Designing a Minibinder Against the Toxin RelG

The target is RelG, a bacterial toxin. The site considered here spans a helical surface and the edge of a neighbouring beta strand, and the binder is a 93-residue miniprotein.

Target sequence: MRAQGHPWKLEFRAGAQRALEGLAQRNPHIASKLIQKIQWLRKNVDSIRHEKLRGREEYSLHFGQYRVLYELDWTQQRIVIVRVGAHNAAYRG

Starting binder sequence: QDDDEVREFTDEELLELQVKVAVAMFEEYRREGKKPDVLRMYFDFSSDDEDPPGRDDRAIILYMDEKGERVYVRFIENAKSGRPVREIEFEIR

The predicted pose of the binder on its target:
Amino acid sequence: MRAQGHPWKLEFRAGAQRALEGLAQRNPHIASKLIQKIQWLRKNVDSIRHEKLRGREEYSLHFGQYRVLYELDWTQQRIVIVRVGAHNAAYRG
Amino acid sequence: QDDDEVREFTDEELLELQVKVAVAMFEEYRREGKKPDVLRMYFDFSSDDEDPPGRDDRAIILYMDEKGERVYVRFIENAKSGRPVREIEFEIR
Repeated sequence: MRAQGHPWKLEFRAGAQRALEGLAQRNPHIASKLIQKIQWLRKNVDSIRHEKLRGREEYSLHFGQYRVLYELDWTQQRIVIVRVGAHNAAYRG
Repeated sequence: QDDDEVREFTDEELLELQVKVAVAMFEEYRREGKKPDVLRMYFDFSSDDEDPPGRDDRAIILYMDEKGERVYVRFIENAKSGRPVREIEFEIR
């Protein structure tokens, strides 16, 4: 359980925000789960094991075939959501 | 608009998106002929989907009136006391 403190700032790249908003329209069940994971991430940044994608600087959360890619700025306590989307064949390398 | 532009996503903006998602899910259930009495979406739980959210988590609760004509949205922001910190109701058509 996190003690008192300053919550991490949540920031989005504009493309990621639009992707999540579009997903909310097309498949609200998936959007709901991704939003839940983003909130869980924000509340638990210090205690979770962040999963880094092989060969990339971003971390990921996932639900089914969908992923949320994010960066962490520990100095400023910022989470930047850099991409929201389906994992597809273009990234299977 | 620059897809790489980064900006803060406030708690109010996140809540508004969560409301949009909850409404979309409820509307989908209605179109399918389902008549849920209550739909609950939980946030800010301490683990993955394996543990149920506690009463201290944020929740959006949608419920239908007795006549099945109106849908209300209630936001619950808990602060470990088991009571809502903030509760707001809207009517949704």

All structures and binding outcomes here are computational estimates, and none has been measured.

At the start, the binder's N-terminal segment runs along target residues Leu10 to Gly15. Its first helix lies across target Pro28, Ser32 and Ile35, and a later loop reaches target Gln36 and Lys37. Each candidate carries replacements in the binder and is compared with the baseline, the best design so far.

1. By the model's reckoning, replacing Asp3 with Leu and Glu5 with Trp gives a weaker binder than the starting design. Asp3 forms a salt bridge with target Arg18, and both original residues make backbone hydrogen bonds to target Ala14. The candidate has no reliable pose, so its contacts are unknown. Removing two acids near target arginines is a plausible cause, and the baseline stays.

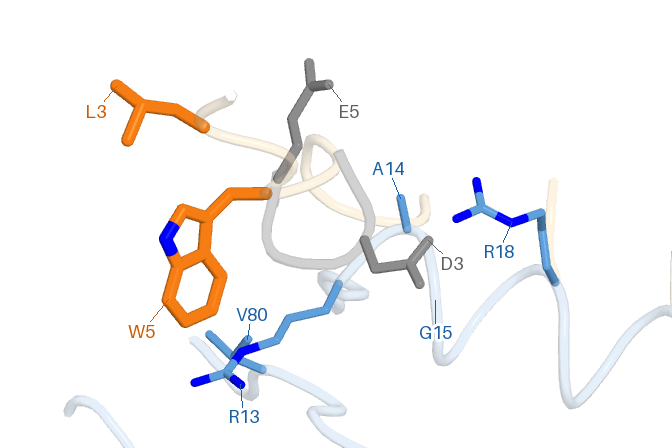
Asp3 to Leu and Glu5 to Trp, overlaid on the earlier pose near target Arg13, Ala14 and Arg18, with old side chains gray, new ones orange and target residues blue. These views use one predicted model apiece and draw its polar contacts as dashes; the text counts only contacts that most of the models share.

2. For Phe9 to Met with Val21 to Ile, the predicted verdict is stabilizing for binding. Met9 keeps the backbone bond to target Leu10 and the packing on Phe12 and Gln17, though it no longer packs on Leu10. In the first helix, Val21 touches target Ala24, Pro28 and Ser32, and the longer Ile also reaches Ala31 and Ile35. Better filling of this largely nonpolar patch may explain the gain, although neither replacement is tested alone. Both enter the baseline.

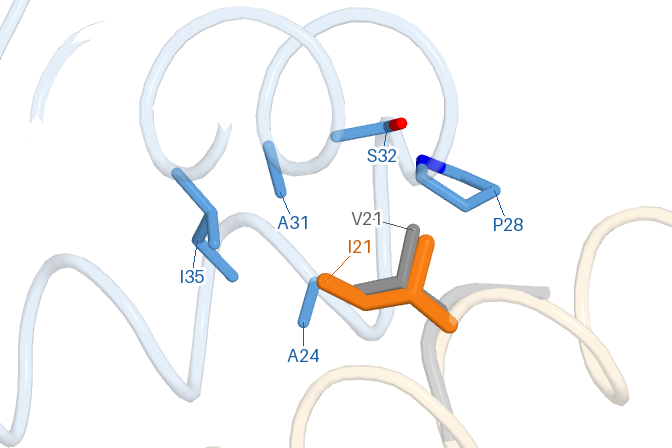
Val21 to Ile beside target Ala24, Pro28, Ala31, Ser32 and Ile35.

3. As a result of Phe43 to Ile and Ser46 to Pro, predicted affinity increases. Phe43 only grazes target Ser32, whereas Ile43 packs against Gln39. Ser46 has no steady partner, whereas Pro46 rests on target Lys37 and Trp40. Binder Gln18 and Asp44 also gain contact with target Gln39, and binder Tyr42 gains a backbone bond to Gln36. Proline restricts a loop and offers a nonpolar ring, so the pair may seat this loop more firmly. Both are carried forward.

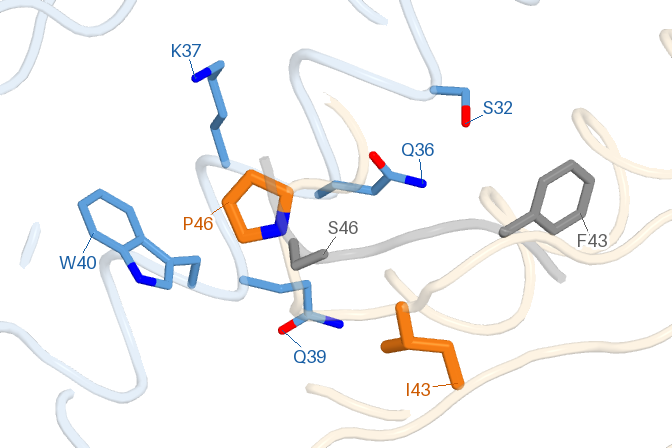
Phe43 to Ile and Ser46 to Pro near target Lys37, Gln39 and Trp40.

4. In terms of predicted binding, Met9 to Phe with Arg55 to Phe is neither a clear gain nor a clear loss. Phe9 retains the backbone bond to target Leu10 and the packing on Phe12, but misses Gln17. Loop position 55 has no lasting target contact with either residue. Both Met and Phe appear to serve at position 9, and the baseline is unchanged.

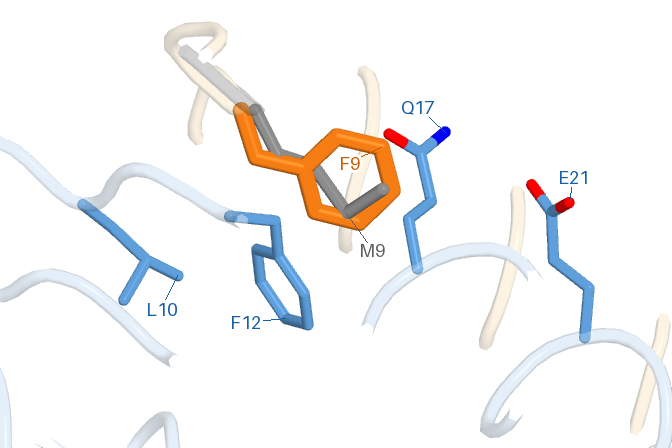
Met9 to Phe near target Leu10, Phe12 and Gln17.

5. Following Asp4 to Tyr and Arg58 to Gln, the modelled complex is less stable. Asp4 lies at the fringe of target Arg13, and Tyr4 packs on it. Position 58 loses a marginal contact with target Gln39. The added packing may not make up for removing a negative charge near an arginine, but the other replacement could also contribute. Neither is kept.

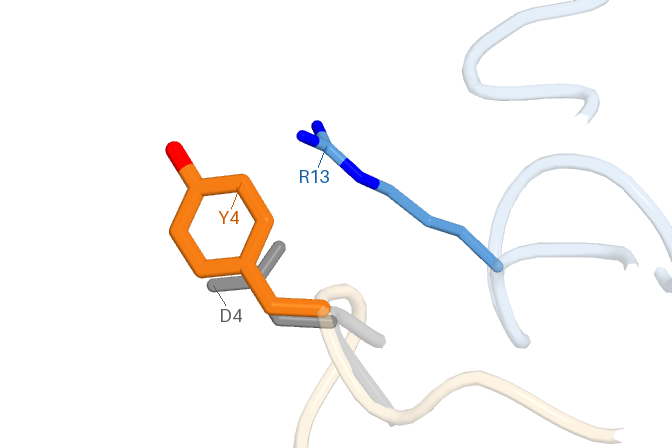
Asp4 to Tyr beside target Arg13.

6. The candidate with Arg7 to Val and Pro46 to Thr is computed to bind more weakly than the baseline. Val7 preserves the strand's backbone bond to target Phe12 and adds packing there. Thr46 trades proline's packing on target Lys37 and Trp40 for a backbone bond to Asn44, and binder Gln18 and Ile43 lose their hold on target Gln39. A less well seated loop is the likelier explanation. The pair is dropped.

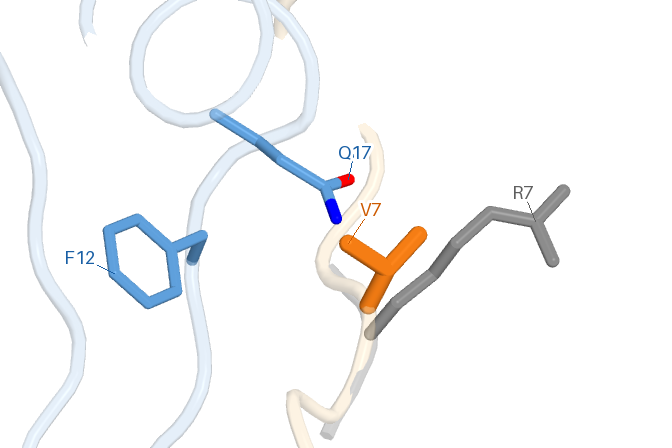
Arg7 to Val near target Phe12 and Gln17.

7. Asp11 to Arg with Asp48 to Ser is predicted to be strongly destabilizing for binding. Asp11, in the first helix, forms a salt bridge with target Arg42. Arg11 finds no steady partner and would bring like charges together. Ser48 loses faint contacts with target Lys33, Lys37 and Phe63, while binder Leu14 and Ile43 slip off target Gln39. The charge reversal is the leading suspect, and the baseline stands.

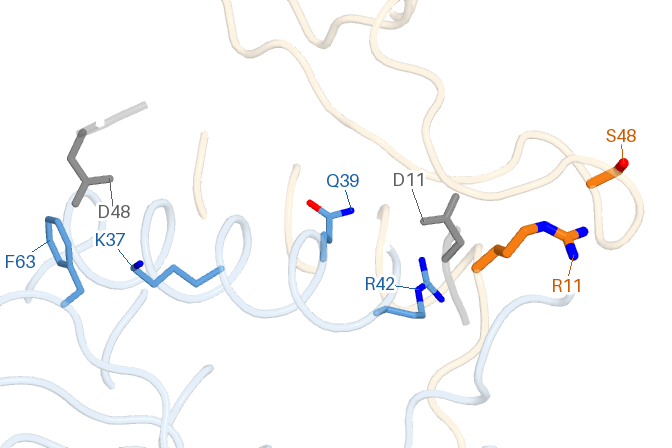
Asp11 to Arg and Asp48 to Ser near target Lys37, Gln39, Arg42 and Phe63.

8. With Glu8 to Ile and Gln18 to Glu, predicted affinity falls sharply. Position 8, on the first strand, shifts its packing from target Lys9 to Glu11. Glu18 keeps glutamine's packing on target Ile35 and its hydrogen bond to Gln39, although binder Val6 loses target Arg13 and binder Asp44 loses Gln39. These changes do not readily explain so large a fall. One possibility is the cost of partly burying a charge beside target Ile35. Neither replacement is retained.

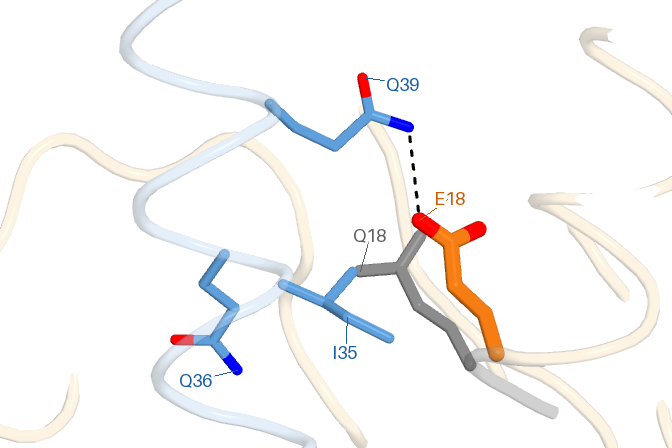
Gln18 to Glu beside target Ile35, Gln36 and Gln39.

9. For predicted binding, Met9 to Phe with Gln18 to Ala is a step backward. Phe9 packs on target Leu10, Phe12 and Gln17, but Ala18 is too short to keep glutamine's contacts with target Ile35 and Gln39. Since Phe9 is tolerated in candidate 4, the loss probably comes from position 18. Together with candidate 8, this suggests a need for a long, uncharged polar side chain there. The baseline stays.

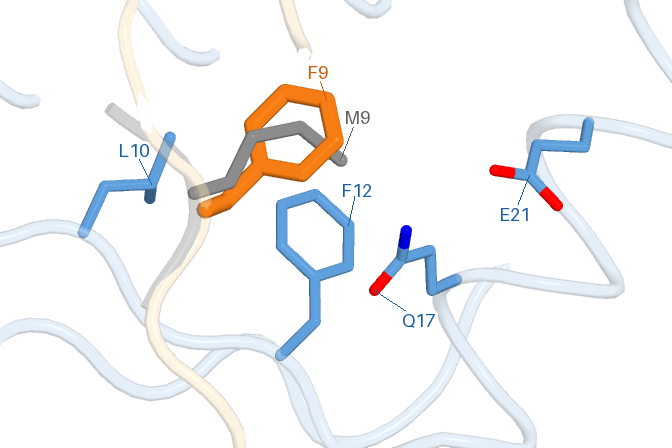
Met9 to Phe among target Leu10, Phe12, Gln17 and Glu21.

10. After Met41 to Phe and Glu91 to Pro, the complex is predicted to be more stable. Met41, on the second strand, only brushes target Ser32 and Gln36, and Phe41 brushes Ser32 alone. Position 91 makes no steady target contact before or after. However, binder Asp44 and Ser47 gain backbone bonds to target Lys43 and Gln36, respectively. The effect seems indirect, perhaps through the way the fold presents this loop. Both replacements join the baseline.

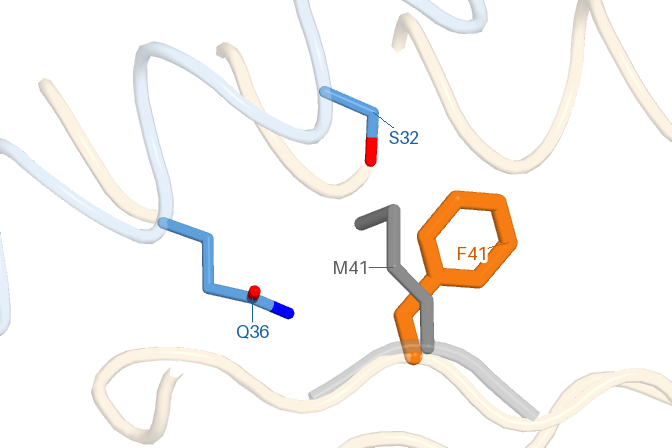
Met41 to Phe near target Ser32 and Gln36.

11. By the model's estimate, Gly54 to Glu with Ala79 to Pro gives a much weaker binder. Neither loop position holds the target, before or after. Yet binder Asp44 and Asp56 lose their backbone bonds to target Lys43, and binder Ser47 switches its backbone bond from target Gln36 to Lys33. Glycine permits backbone angles that other residues resist, and proline forbids many, so either replacement could reshape the binder. Both are discarded.

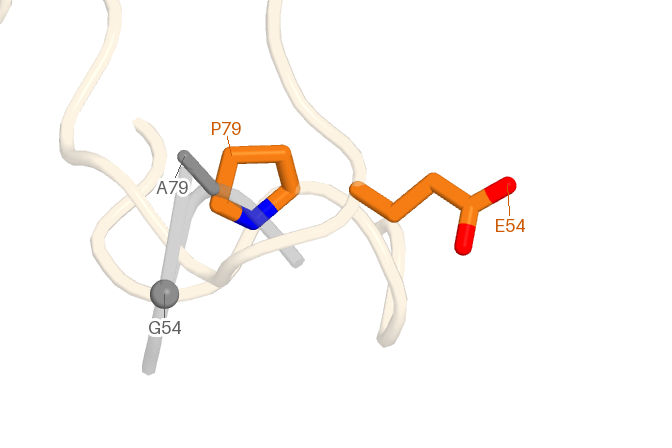
Gly54 to Glu and Ala79 to Pro, with the old binder overlaid on the new pose and no target residue near enough to draw.

12. For Phe45 to Asp with Gly54 to Glu, the computed verdict is strongly destabilizing. Phe45 makes a backbone bond to target Gln36, whereas Asp45 merely grazes Trp40. Glu54 again has no partner. Binder Asp48 gains a salt bridge with target Lys37, but binder Asp44 loses contacts with target Gln39 and Lys43. Glu54 is common to this candidate and the previous one, which casts suspicion on it without clearing Asp45. The baseline holds.

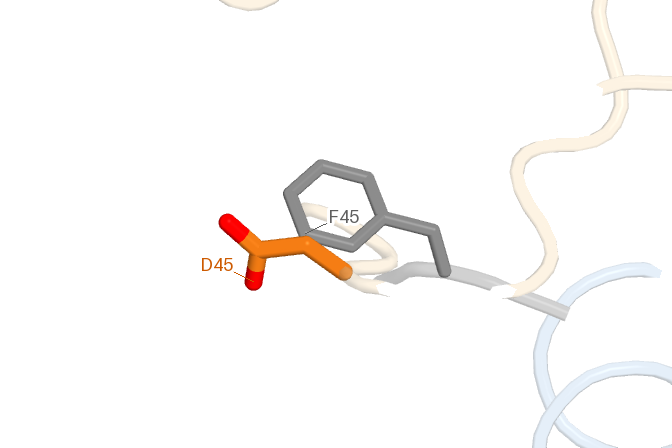
Phe45 to Asp, with the old binder overlaid on the new pose and no target residue within drawing range.

13. When Met9 to Phe and Arg55 to Phe are applied to the present baseline, predicted affinity decreases. As in candidate 4, Phe9 misses target Gln17 and Phe55 has no steady contact. This time binder Ser47 also loses its backbone bond to target Gln36, a bond acquired in candidate 10. The effect of a pair may therefore depend on the design that receives it. The pair is not adopted.

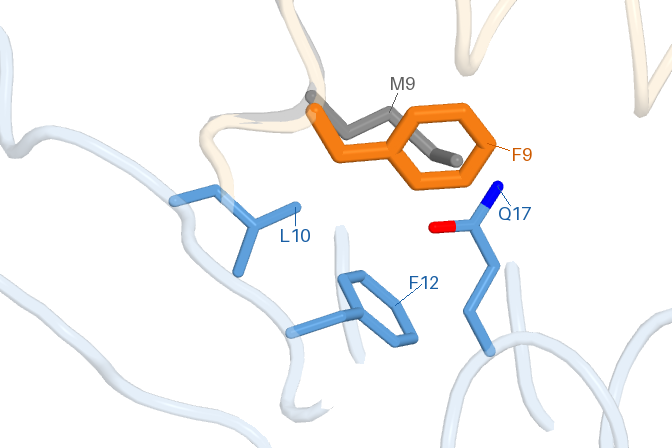
Met9 to Phe beside target Leu10, Phe12 and Gln17.

14. In terms of modelled binding, Glu28 to Gln with Arg55 to Phe is a setback. Glu28, in the first helix, lightly touches target Pro28 and His29, and Gln28 does not. Phe55 still has no steady partner. So small a change in contacts leaves the cause unclear, and the baseline remains.

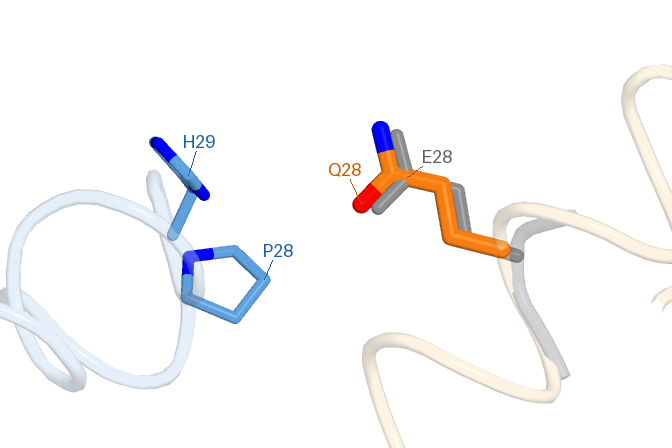
Glu28 to Gln near target Pro28 and His29.

15. Following Val6 to Pro and Arg55 to Phe, the predicted complex is less stable. Val6 packs on target Glu11, Arg13 and Val80. Pro6 misses Arg13, and binder Asp3 loses its backbone bonds to target Ala14 and Gly15. Proline fits poorly in a strand and may misdirect the N-terminal segment. Phe55, though again without a target partner, may share the responsibility. Neither is kept.

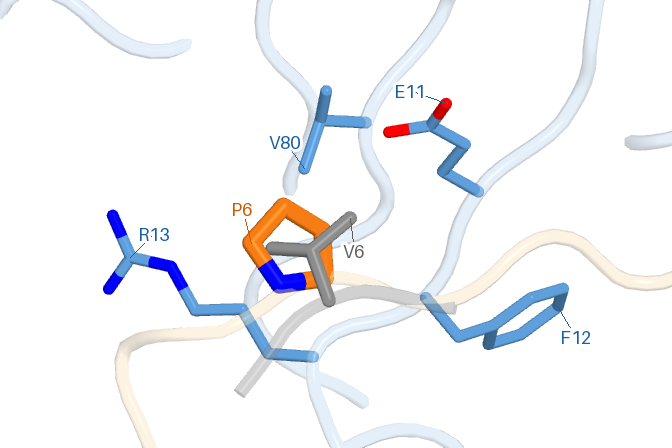
Val6 to Pro beside target Glu11, Phe12, Arg13 and Val80.

16. The model rates the candidate with Asp2 to Tyr and Asp56 to Met as a far weaker binder. Position 2 only skims target Ala14 with either residue. Met56 lacks the backbone bond that Asp56 makes to target Lys43, and binder Asp44 loses its own bond there too. Removing an acid near this lysine may unsettle both loops, though the lost charge at position 2 could also matter. The baseline is retained.

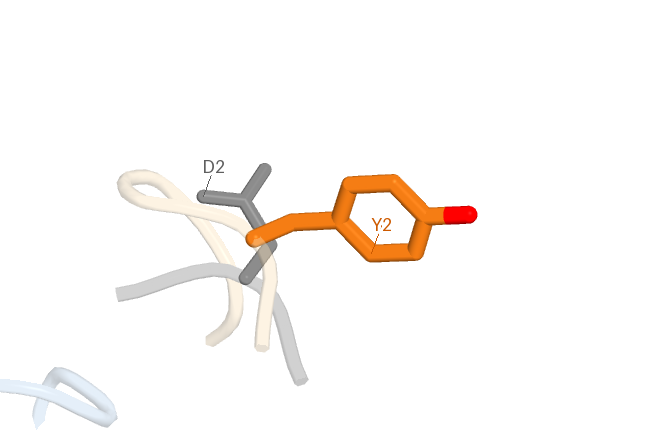
Asp2 to Tyr, with no target residue close enough to draw.

17. Asp37 to Thr with Ser81 to Thr is computed to be strongly destabilizing for binding. Both are loop positions without steady target contacts, before or after. Even so, binder Asp11 and Ile43 lose contact with target Gln39, and binder Tyr42 loses its backbone bond to target Gln36. The replacements may disturb the binder's own shape, but the contacts do not show how. Both are dropped.

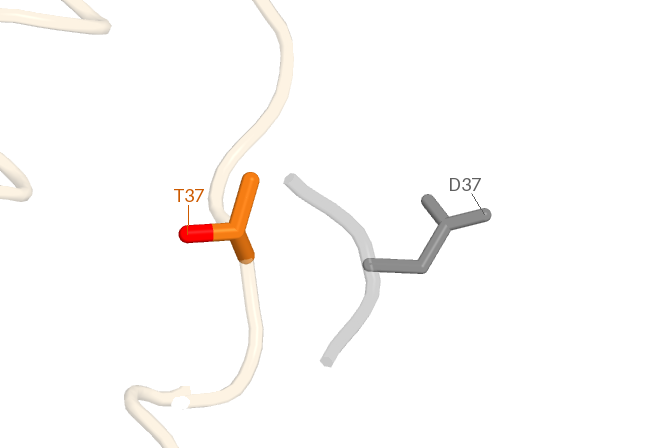
Asp37 to Thr, with the old binder overlaid on the new pose and no target residue near enough to show.

18. As a result of Asp4 to Gln and Met25 to His, expected affinity declines. In this baseline Asp4 forms a salt bridge with target Arg13, and Gln4 offers only a hydrogen bond. His25 packs on target Pro28 and His29, just as Met25 does. As in candidate 5, the loss accompanies removal of the charge at position 4, although a cost from the more polar His25 cannot be excluded. The baseline stays.

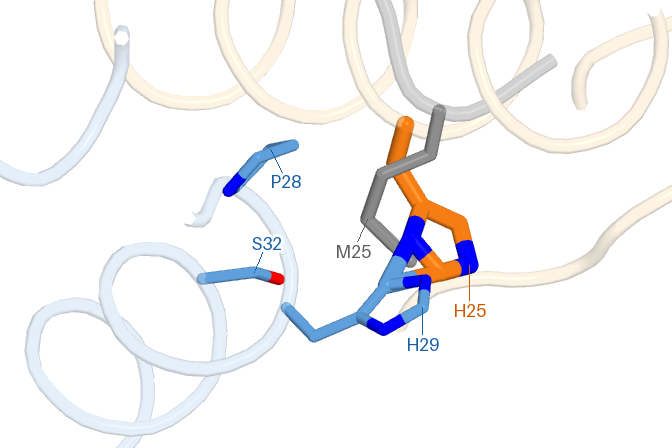
Met25 to His beside target Pro28, His29 and Ser32.

19. For predicted binding, Asp2 to Val with Asp44 to His is a large step backward. Val2 makes only glancing contact with target Ala14 and Arg18. Asp44 packs on target Gln39 and holds Lys43 through packing, a backbone bond and a salt bridge, all of which His44 loses. Binder Tyr42 also lets go of target Gln36. The loss of Asp44 is the most direct explanation, though both candidates lacking Asp2 fare much worse. Neither replacement is kept.

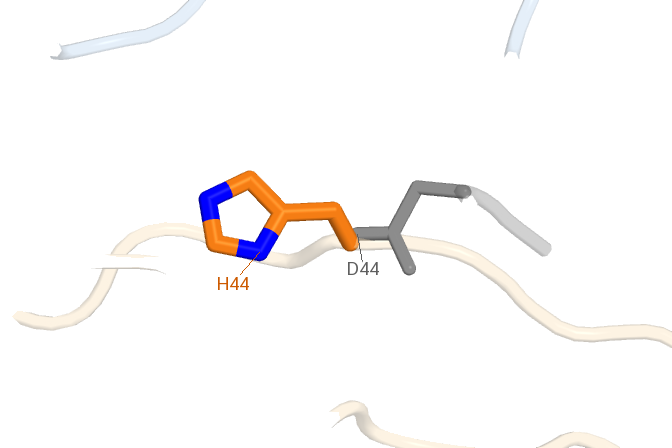
Asp44 to His, with the old binder overlaid on the new pose and no target residue close enough to show.

The best design overall is candidate 10, which carries Phe9 to Met, Val21 to Ile, Met41 to Phe, Phe43 to Ile, Ser46 to Pro and Glu91 to Pro. It is predicted to bind far better than the starting design, and its interface is modelled with confidence.

Final binder sequence: QDDDEVREMTDEELLELQVKIAVAMFEEYRREGKKPDVLRFYIDFPSDDEDPPGRDDRAIILYMDEKGERVYVRFIENAKSGRPVREIEFPIR

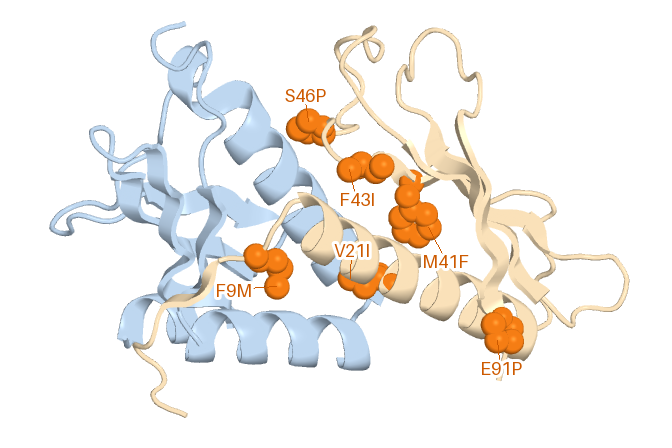
The whole final complex, with the target pale blue, the binder pale orange and side chains that differ from the start as orange spheres.

Because the replacements come in pairs, preferences at single positions remain inferences. The predictions favor acids facing the target's basic residues: binder Asp3 at Arg18, Asp4 at Arg13, Asp11 at Arg42, and Asp44 and Asp57 at Lys43. They also favor backbone pairing along the target's strand edge, supported by a strand-friendly Val6 and a nonpolar residue at binder position 9, where Met has no clear advantage over Phe on its own.

On the first helix, the predictions favor nonpolar Leu14, Leu17, Ile21 and Met25 over the target surface from Ala24 to Ile35, with a neutral Gln18 bonding to target Gln39. In the loop, they favor nonpolar Ile43 against target Gln39 and Pro46 against Trp40, with the backbone placed to bond to target Gln36 and Lys43.

The changes to avoid, by these predictions, are removing or reversing the interface acids, shortening or charging Gln18, and putting proline in the first strand. Binder loop residues such as Asp37, Gly54, Ala79 and Ser81 also call for caution, since replacements without any steady target contact can accompany large predicted losses.